Side-chain changes in a minibinder against a DUF6894 family protein

The target is a DUF6894 family protein from Rhodospirillales, and the sequence used may be just one domain of it. Its binding site combines an extended strand with a largely nonpolar helical surface.

Target sequence: MRRYFFQIHGERGTDDDPGGIALPGHSAAMLQAVTMCAEIGCSDGFHLGFAISVRDERGSVIGRVSVVVAAAILERRDA

Starting binder, 74 residues: SKLALMNFHVTFDSPEIKKEAVDAFFELYDEVMEDPSVSDEMKKQIDEVKEEVEEFAKSNETSISFSLLMPALN

A model of the two together, with the target as the first chain:
Amino acid sequence: MRRYFFQIHGERGTDDDPGGIALPGHSAAMLQAVTMCAEIGCSDGFHLGFAISVRDERGSVIGRVSVVVAAAILERRDA
Amino acid sequence: SKLALMNFHVTFDSPEIKKEAVDAFFELYDEVMEDPSVSDEMKKQIDEVKEEVEEFAKSNETSISFSLLMPALN
Repeated sequence: MRRYFFQIHGERGTDDDPGGIALPGHSAAMLQAVTMCAEIGCSDGFHLGFAISVRDERGSVIGRVSVVVAAAILERRDA
Repeated sequence: SKLALMNFHVTFDSPEIKKEAVDAFFELYDEVMEDPSVSDEMKKQIDEVKEEVEEFAKSNETSISFSLLMPALN
């Protein structure tokens, strides 16, 4: 288990993650970042874009996930 | 309901981190495909992502892009 930190970069600035999350390794940390991007991107339906930088305890970036909402598709006949 | 087309771009810092993530993706893929709570439409999209991950695994690239059509939370 190691601690990983998820820094969110959006249009309104950067949101740091001072506490981090204890995870088994790099792949678990990158999955967490993808999951966070999906959850944030779905929460209000319109995002111009944002990114999450994943850092280890040394402050080294291990990876980055960015997402852009390319289109919002409204279901016209939704019951 | 509202759907959002989300374009993801994932960058790994090293080929070692890339390899670990690719291996973990295929383990998760098997679990998702067995989960009856995951819709058939979502499983089809995840199959398309799997094809991208397979090509990524063969390449020397450390970045991959893929798209998902996600339901919005309102």

The binder's first strand pairs, backbone to backbone, with the target from I62 to I73. Binder side chains, including M6, F8 and F12, reach the target's helical surface between H26 and C42. All structures and binding effects here are computed, not measured. Each design is compared with the parent, meaning the best design so far, and substitutions are always in the binder.

1. Consider K to Y at position 2 with L to F at position 3. Does the pair raise, lower or preserve binding? It is predicted to preserve it. In the first strand, Y2 keeps the lysine's contact with target L74 and adds A72. F3 retains the backbone hydrogen bond to target I73 and also touches E75. The extra aromatic contacts bring no clear benefit, so the starting design remains the parent.

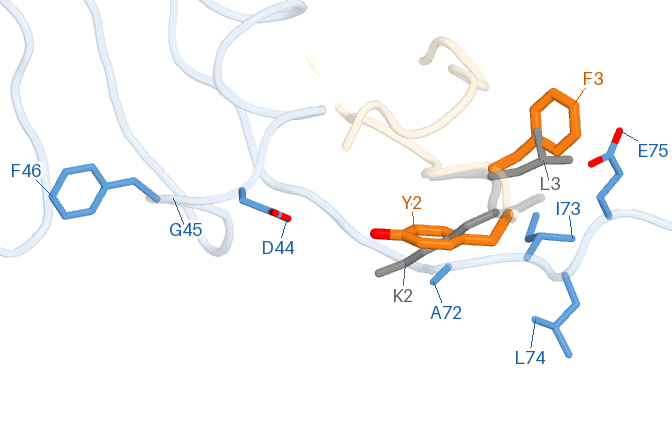
K to Y at position 2 and L to F at position 3 near target A72, I73, L74 and E75, with old side chains gray, new ones orange and target residues blue. Throughout, dashed lines are the polar contacts of just the one model drawn; the description keeps to bonds found in a majority of the models.

2. Do A to P at position 4 and I to P at position 17 weaken binding? Yes, the prediction is far worse, with no reliable bound structure. In the parent, strand residue A4 grazes target V69 and A71, while helix residue I17 rests against target H26 and I62. Proline lacks a backbone NH and restricts the chain's shape, so it could disturb either the strand or the helix.

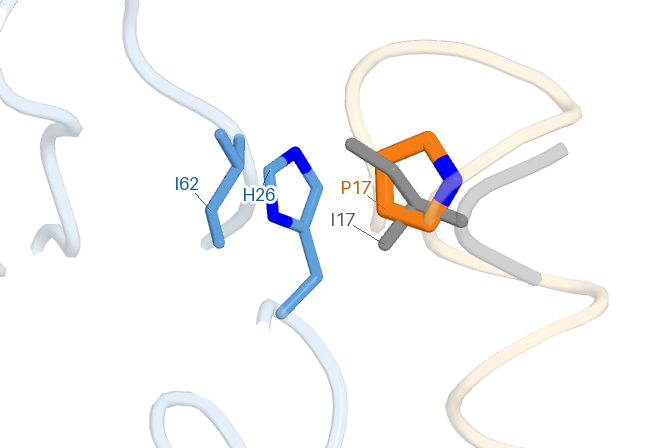
I to P at position 17, with target H26 and I62.

3. Do S to F at position 1 and E to T at position 20 make the binder bind better? No, predicted binding is much worse, and the binder cannot be placed with confidence. The parent's terminal S1 hydrogen-bonds to target D78, and its E20 only skims target H26 and S27. Phenylalanine has no hydroxyl to offer, and threonine suits a helix less well than glutamate. Either might contribute.

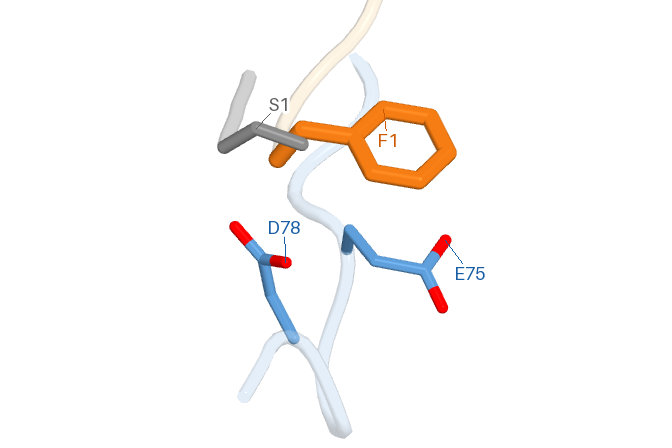
S to F at position 1 near target E75 and D78, with the variant laid onto the parent's pose.

4. Would you regret ordering H to E at position 9 with Y to L at position 29? Not really, as predicted binding is about the same. Both histidine and glutamate at position 9 pair with target S66 through the backbone, which may explain the tolerance. Helix position 29 has no lasting target contact with either side chain. The parent stays.

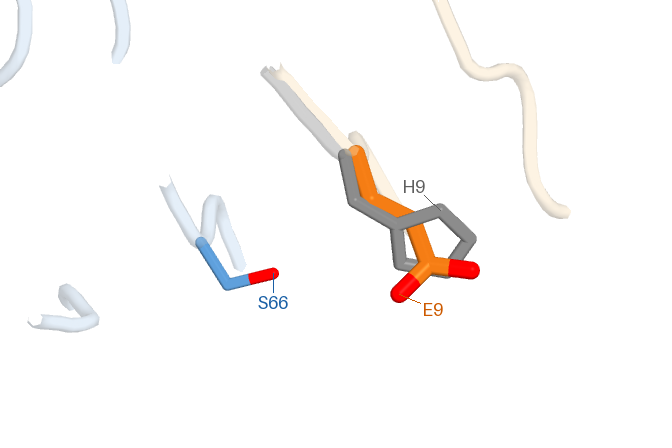
H to E at position 9, with target S66.

5. Is the design with T to W at position 11 a stronger binder than the parent? No, it is predicted to be about equivalent. W11 keeps the strand's backbone bond to target R64 and lays its ring against G63 and R64, while binder D13 loses contact with target V61. The added bulk fits but offers no clear net gain, and is not kept.

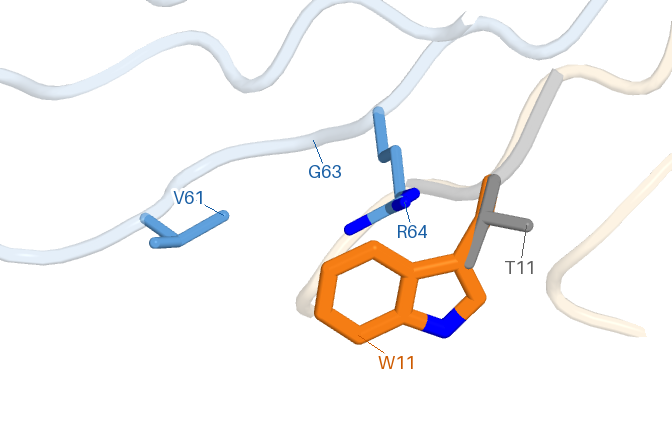
T to W at position 11, with target V61, G63 and R64.

6. Consider H to E at position 9 with D to A at position 13. Does binding rise, fall or hold? It is predicted to rise. E9 keeps the backbone bond to target S66. In the loop after the strand, A13 gives up the aspartate's contact with target V61 but still touches I62 and bonds to its backbone. Removing a charge beside these nonpolar residues may help, and E9 made no evident difference in design 4, though neither substitution is tested alone. This design becomes the parent.

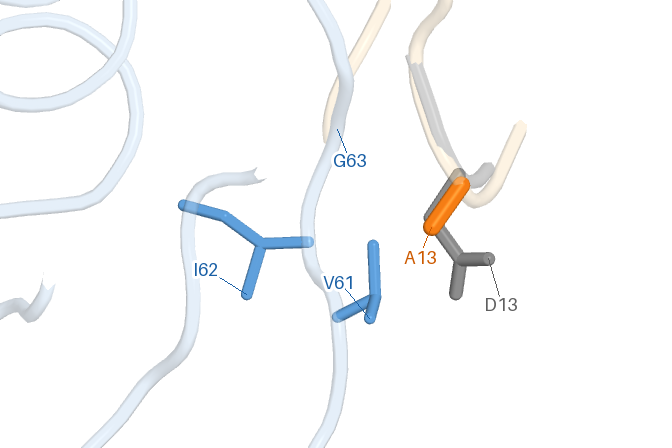
D to A at position 13, with target V61, I62 and G63.

7. Does F to L at position 12 weaken binding? Yes, in the prediction it does. This strand position meets target M30 before and after, so the contact partner alone does not explain the loss. A broad phenyl ring probably covers the methionine better than the smaller, branched leucine. F12 stays.

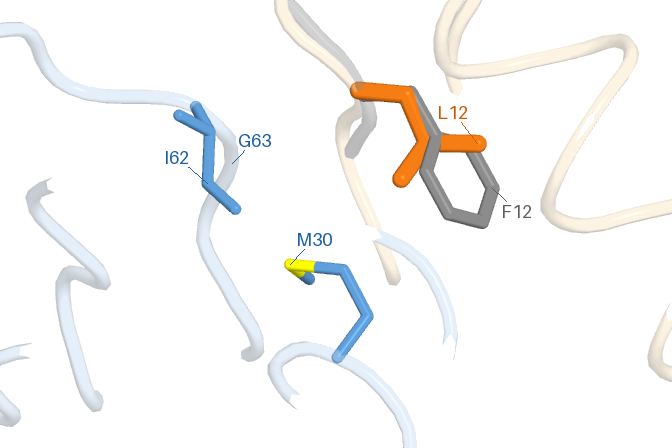
F to L at position 12, with target M30, I62 and G63.

8. Do V to Y at position 10 and L to W at position 28 improve binding? No, the computed result is far worse and gives no trustworthy complex. In the parent, strand residue V10 sits against target V65, and helix residue L28 meets target L31 in the starting design. Both replacements are much larger, so crowding is plausible, but it cannot be assigned to one position.

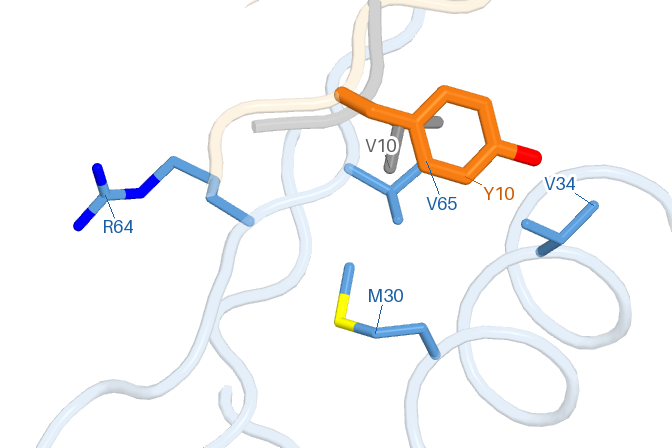
V to Y at position 10, with target M30, V34, R64 and V65.

9. Is M to N at position 6 with V to M at position 10 an order you would regret? Probably, since predicted binding falls sharply and no dependable pose emerges. The parent's M6 lies among target A38, G41, V67 and V69, nonpolar surroundings that offer asparagine's amide few partners. Methionine at position 10 is also longer than the valine that meets target V65, and less inclined to form a strand. Either change could be responsible.

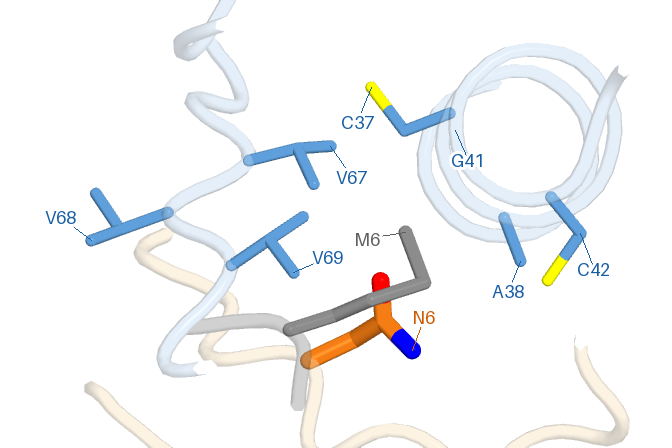
M to N at position 6, with target A38, G41, V67 and V69 among the residues drawn.

10. Does the design with L to K at position 5 bind more strongly than the parent? No, the two are predicted to be about equal. K5 keeps the backbone bond to target A70, adds one to A71 and leans on A70. Nearby, binder S1 gains hydrogen bonds to target E75, and binder K2 touches L74. Position 5 seems to work mainly through its backbone and to tolerate a charge. The parent is unchanged.

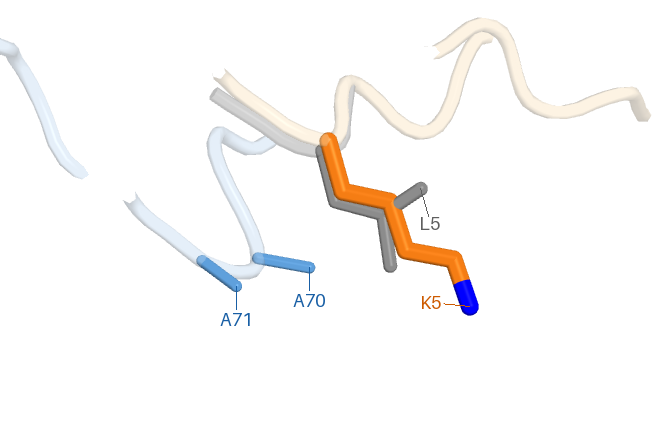
L to K at position 5, with target A70 and A71.

11. Consider M to L at both positions 6 and 70. Does this raise, lower or preserve binding? It raises predicted binding. L6 retains the methionine's contacts with target A38, G41, V67 and V69. On the second strand, L70 keeps target C42 but lets go of A38, and binder E20 loses a hydrogen bond to target H26. The gain therefore does not come from new partners. Leucine is less flexible and may fit this nonpolar patch at a lower cost in lost motion. Both substitutions, tested only together, pass into the new parent.

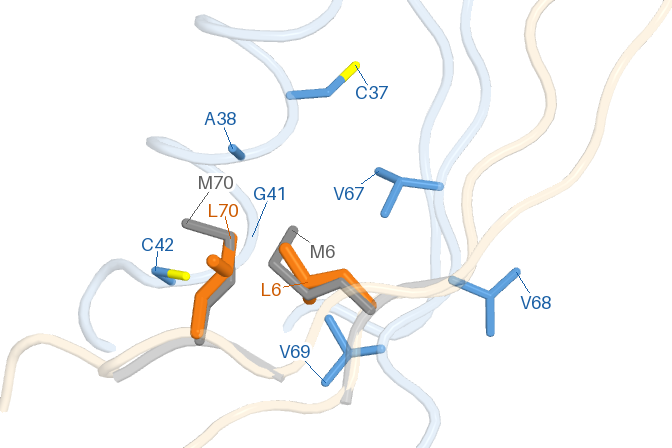
M to L at positions 6 and 70, with target A38, G41, C42, V67 and V69 among the residues drawn.

12. Does E to L at position 20 weaken binding? No, predicted binding looks unaffected. Either side chain merely brushes target H26 and S27 from the binder's first helix, so the charge appears dispensable in this parent. That does not settle design 3, which puts a different residue here. The substitution is not kept.

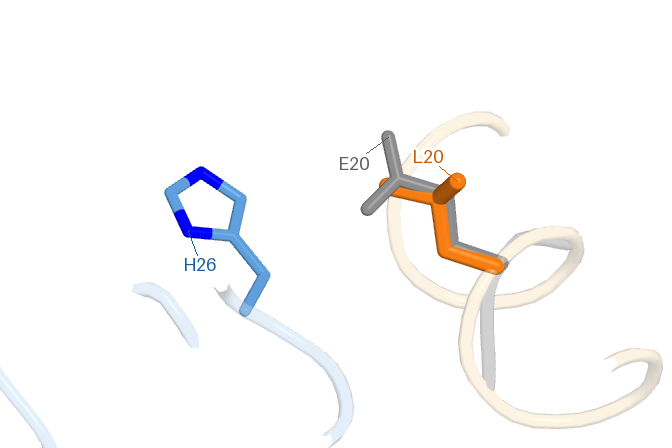
E to L at position 20, with target H26.

13. Does F to H at position 12 make the binder bind better? No, the prediction is far worse, and the bound arrangement becomes uncertain. Histidine keeps an aromatic ring where the parent meets target M30, but that ring is smaller and polar. Together with design 7, this suggests that the position needs both size and nonpolar character.

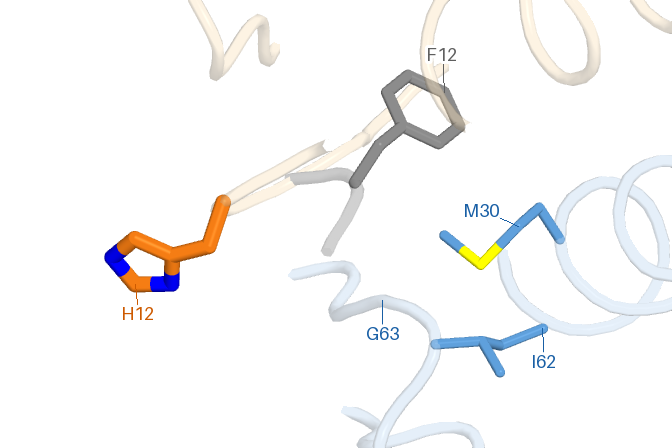
F to H at position 12 near target M30, I62 and G63, with the variant laid onto the parent's pose.

14. Would you regret ordering L to F at both positions 6 and 70? Probably, because predicted binding gets worse. F6 keeps target G41, V67 and V69 but trades A38 for C42, which F70 also touches. Binder L73 loses its backbone bond to target C42, although binder E20 regains its bond to H26. The rings may be too bulky to settle together against this end of the helix. The leucines stay.

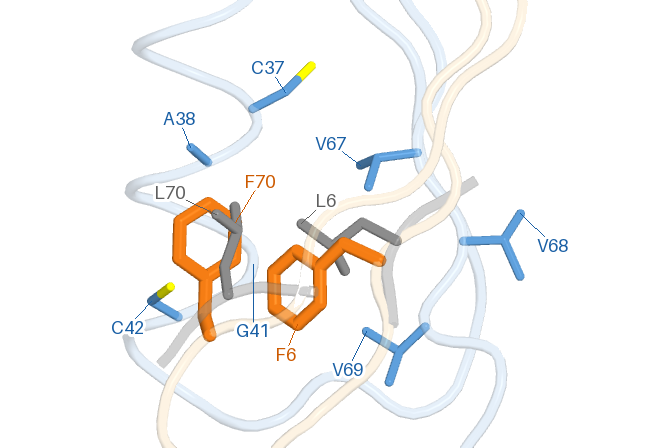
L to F at positions 6 and 70, with target A38, G41, C42, V67 and V69 among the residues drawn.

15. Is the design with A to V at position 4 a stronger binder than the parent? Yes, it is predicted to be stronger. Alanine only just reaches target A71, whereas valine rests against target V69. Its branched side chain favors a strand and adds a little nonpolar surface, both plausible reasons for the gain. The substitution is made alone, so it earns the credit, and this design becomes the parent.

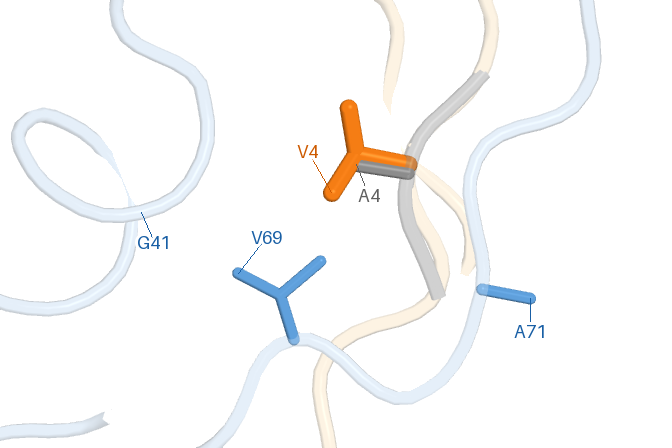
A to V at position 4, with target G41, V69 and A71.

16. Consider K to E at position 2 with L to F at position 70. Does binding rise, fall or hold? It is predicted to fall. K2 grazes target A72 and I73, whereas E2 lies against L74, and binder S1 loses a hydrogen bond to target E75. F70 keeps target C42 and adds A38. Negative charge near the target's E75 may be unwelcome, or the ring may fit poorly, as suspected in design 14. Neither is carried forward.

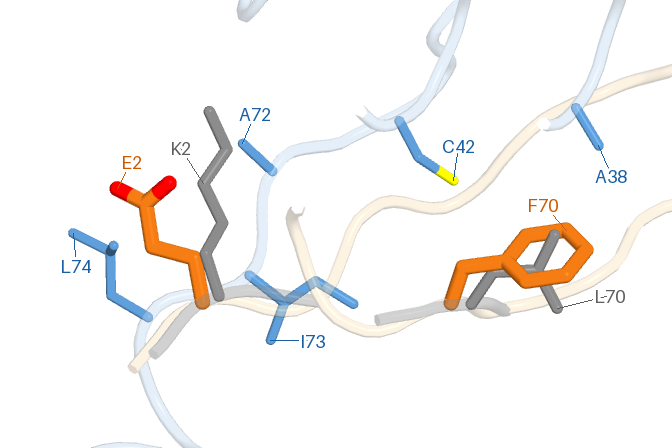
K to E at position 2 and L to F at position 70, with target A38, C42, A72, I73 and L74.

17. Do L to F at position 6 and L to Y at position 69 weaken binding? Yes, according to the prediction. F6 again loses target A38 while keeping G41, V67 and V69. On the second strand, Y69 turns a marginal contact with target I73 into a fuller one, and binder E20 bonds to target H26. The echo of design 14 casts suspicion on F6, though it is never tested alone. The parent stands.

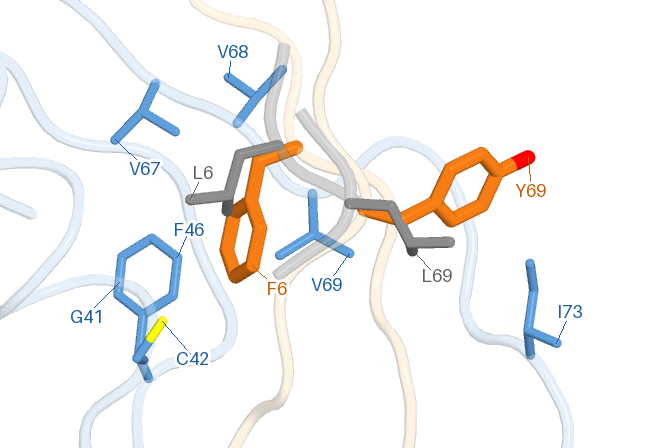
L to F at position 6 and L to Y at position 69, with target G41, V67, V69 and I73 among the residues drawn.

18. Do L to M at position 5 and A to S at position 13 improve binding? No, predicted binding stays about the same. M5 reproduces the leucine's packing and backbone bonds with target A70 and A71. S13 keeps its hold on target I62 and adds hydrogen bonds to the backbone of V61, I62 and G63, while binder E20 bonds to target H26. Such bonds may do little more than replace those made with water. The parent is retained.

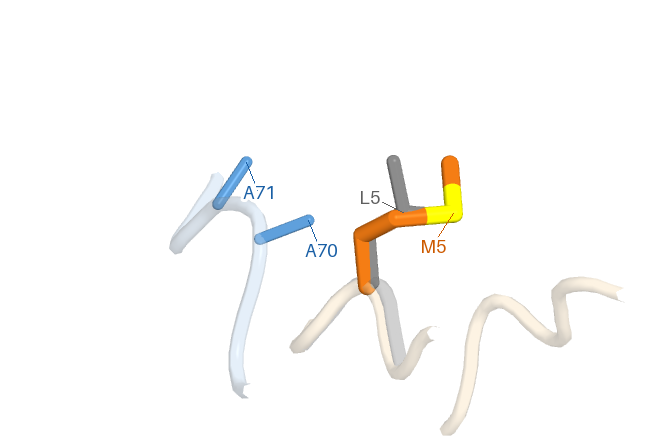
L to M at position 5, with target A70 and A71.

The best design overall is design 15, predicted to bind far better than the start and with a confidently modelled interface. It carries A to V at position 4, M to L at positions 6 and 70, H to E at position 9, and D to A at position 13.

Final binder: SKLVLLNFEVTFASPEIKKEAVDAFFELYDEVMEDPSVSDEMKKQIDEVKEEVEEFAKSNETSISFSLLLPALN

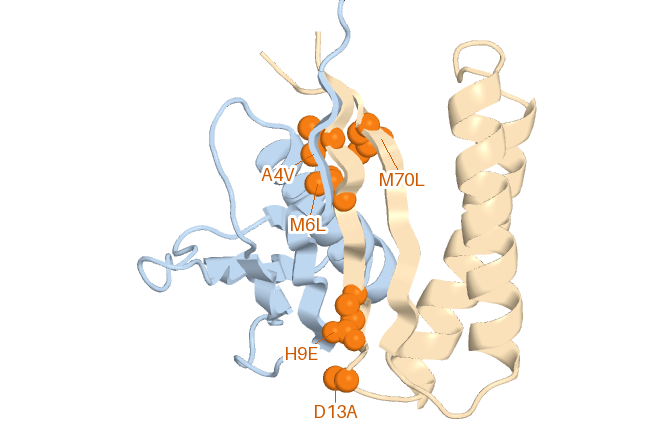
The final complex, with the target pale blue, the binder pale orange and the side chains that differ from the start as orange spheres.

For this target, the predictions favor a binder strand whose odd positions from 3 to 13 pair with the target backbone from I73 back to I62. Several of these, including 5, 9 and 11, accept quite different side chains, and a small uncharged residue suits position 13.

The intervening positions appear to need closely fitted nonpolar side chains: valine at 4 against target V69, leucine at 6 among A38, G41, V67 and V69, and phenylalanine at 12 against M30. Binder F8, on target V34, C37, A38 and V67, is never varied, while V10, on target V65, is best left in place. Binder I17 covers target H26 and I62, and L70 and L73 meet target C42.

The predictions argue most directly against a smaller or polar residue at 12. With less certainty, since the changes come in pairs, they discourage phenylalanine at 6 or 70, asparagine at 6, larger residues at 10 or 28, proline at 4 or 17, phenylalanine at 1 and glutamate at 2. They favor a snug nonpolar fit beside an intact strand pairing over extra contacts at the edges.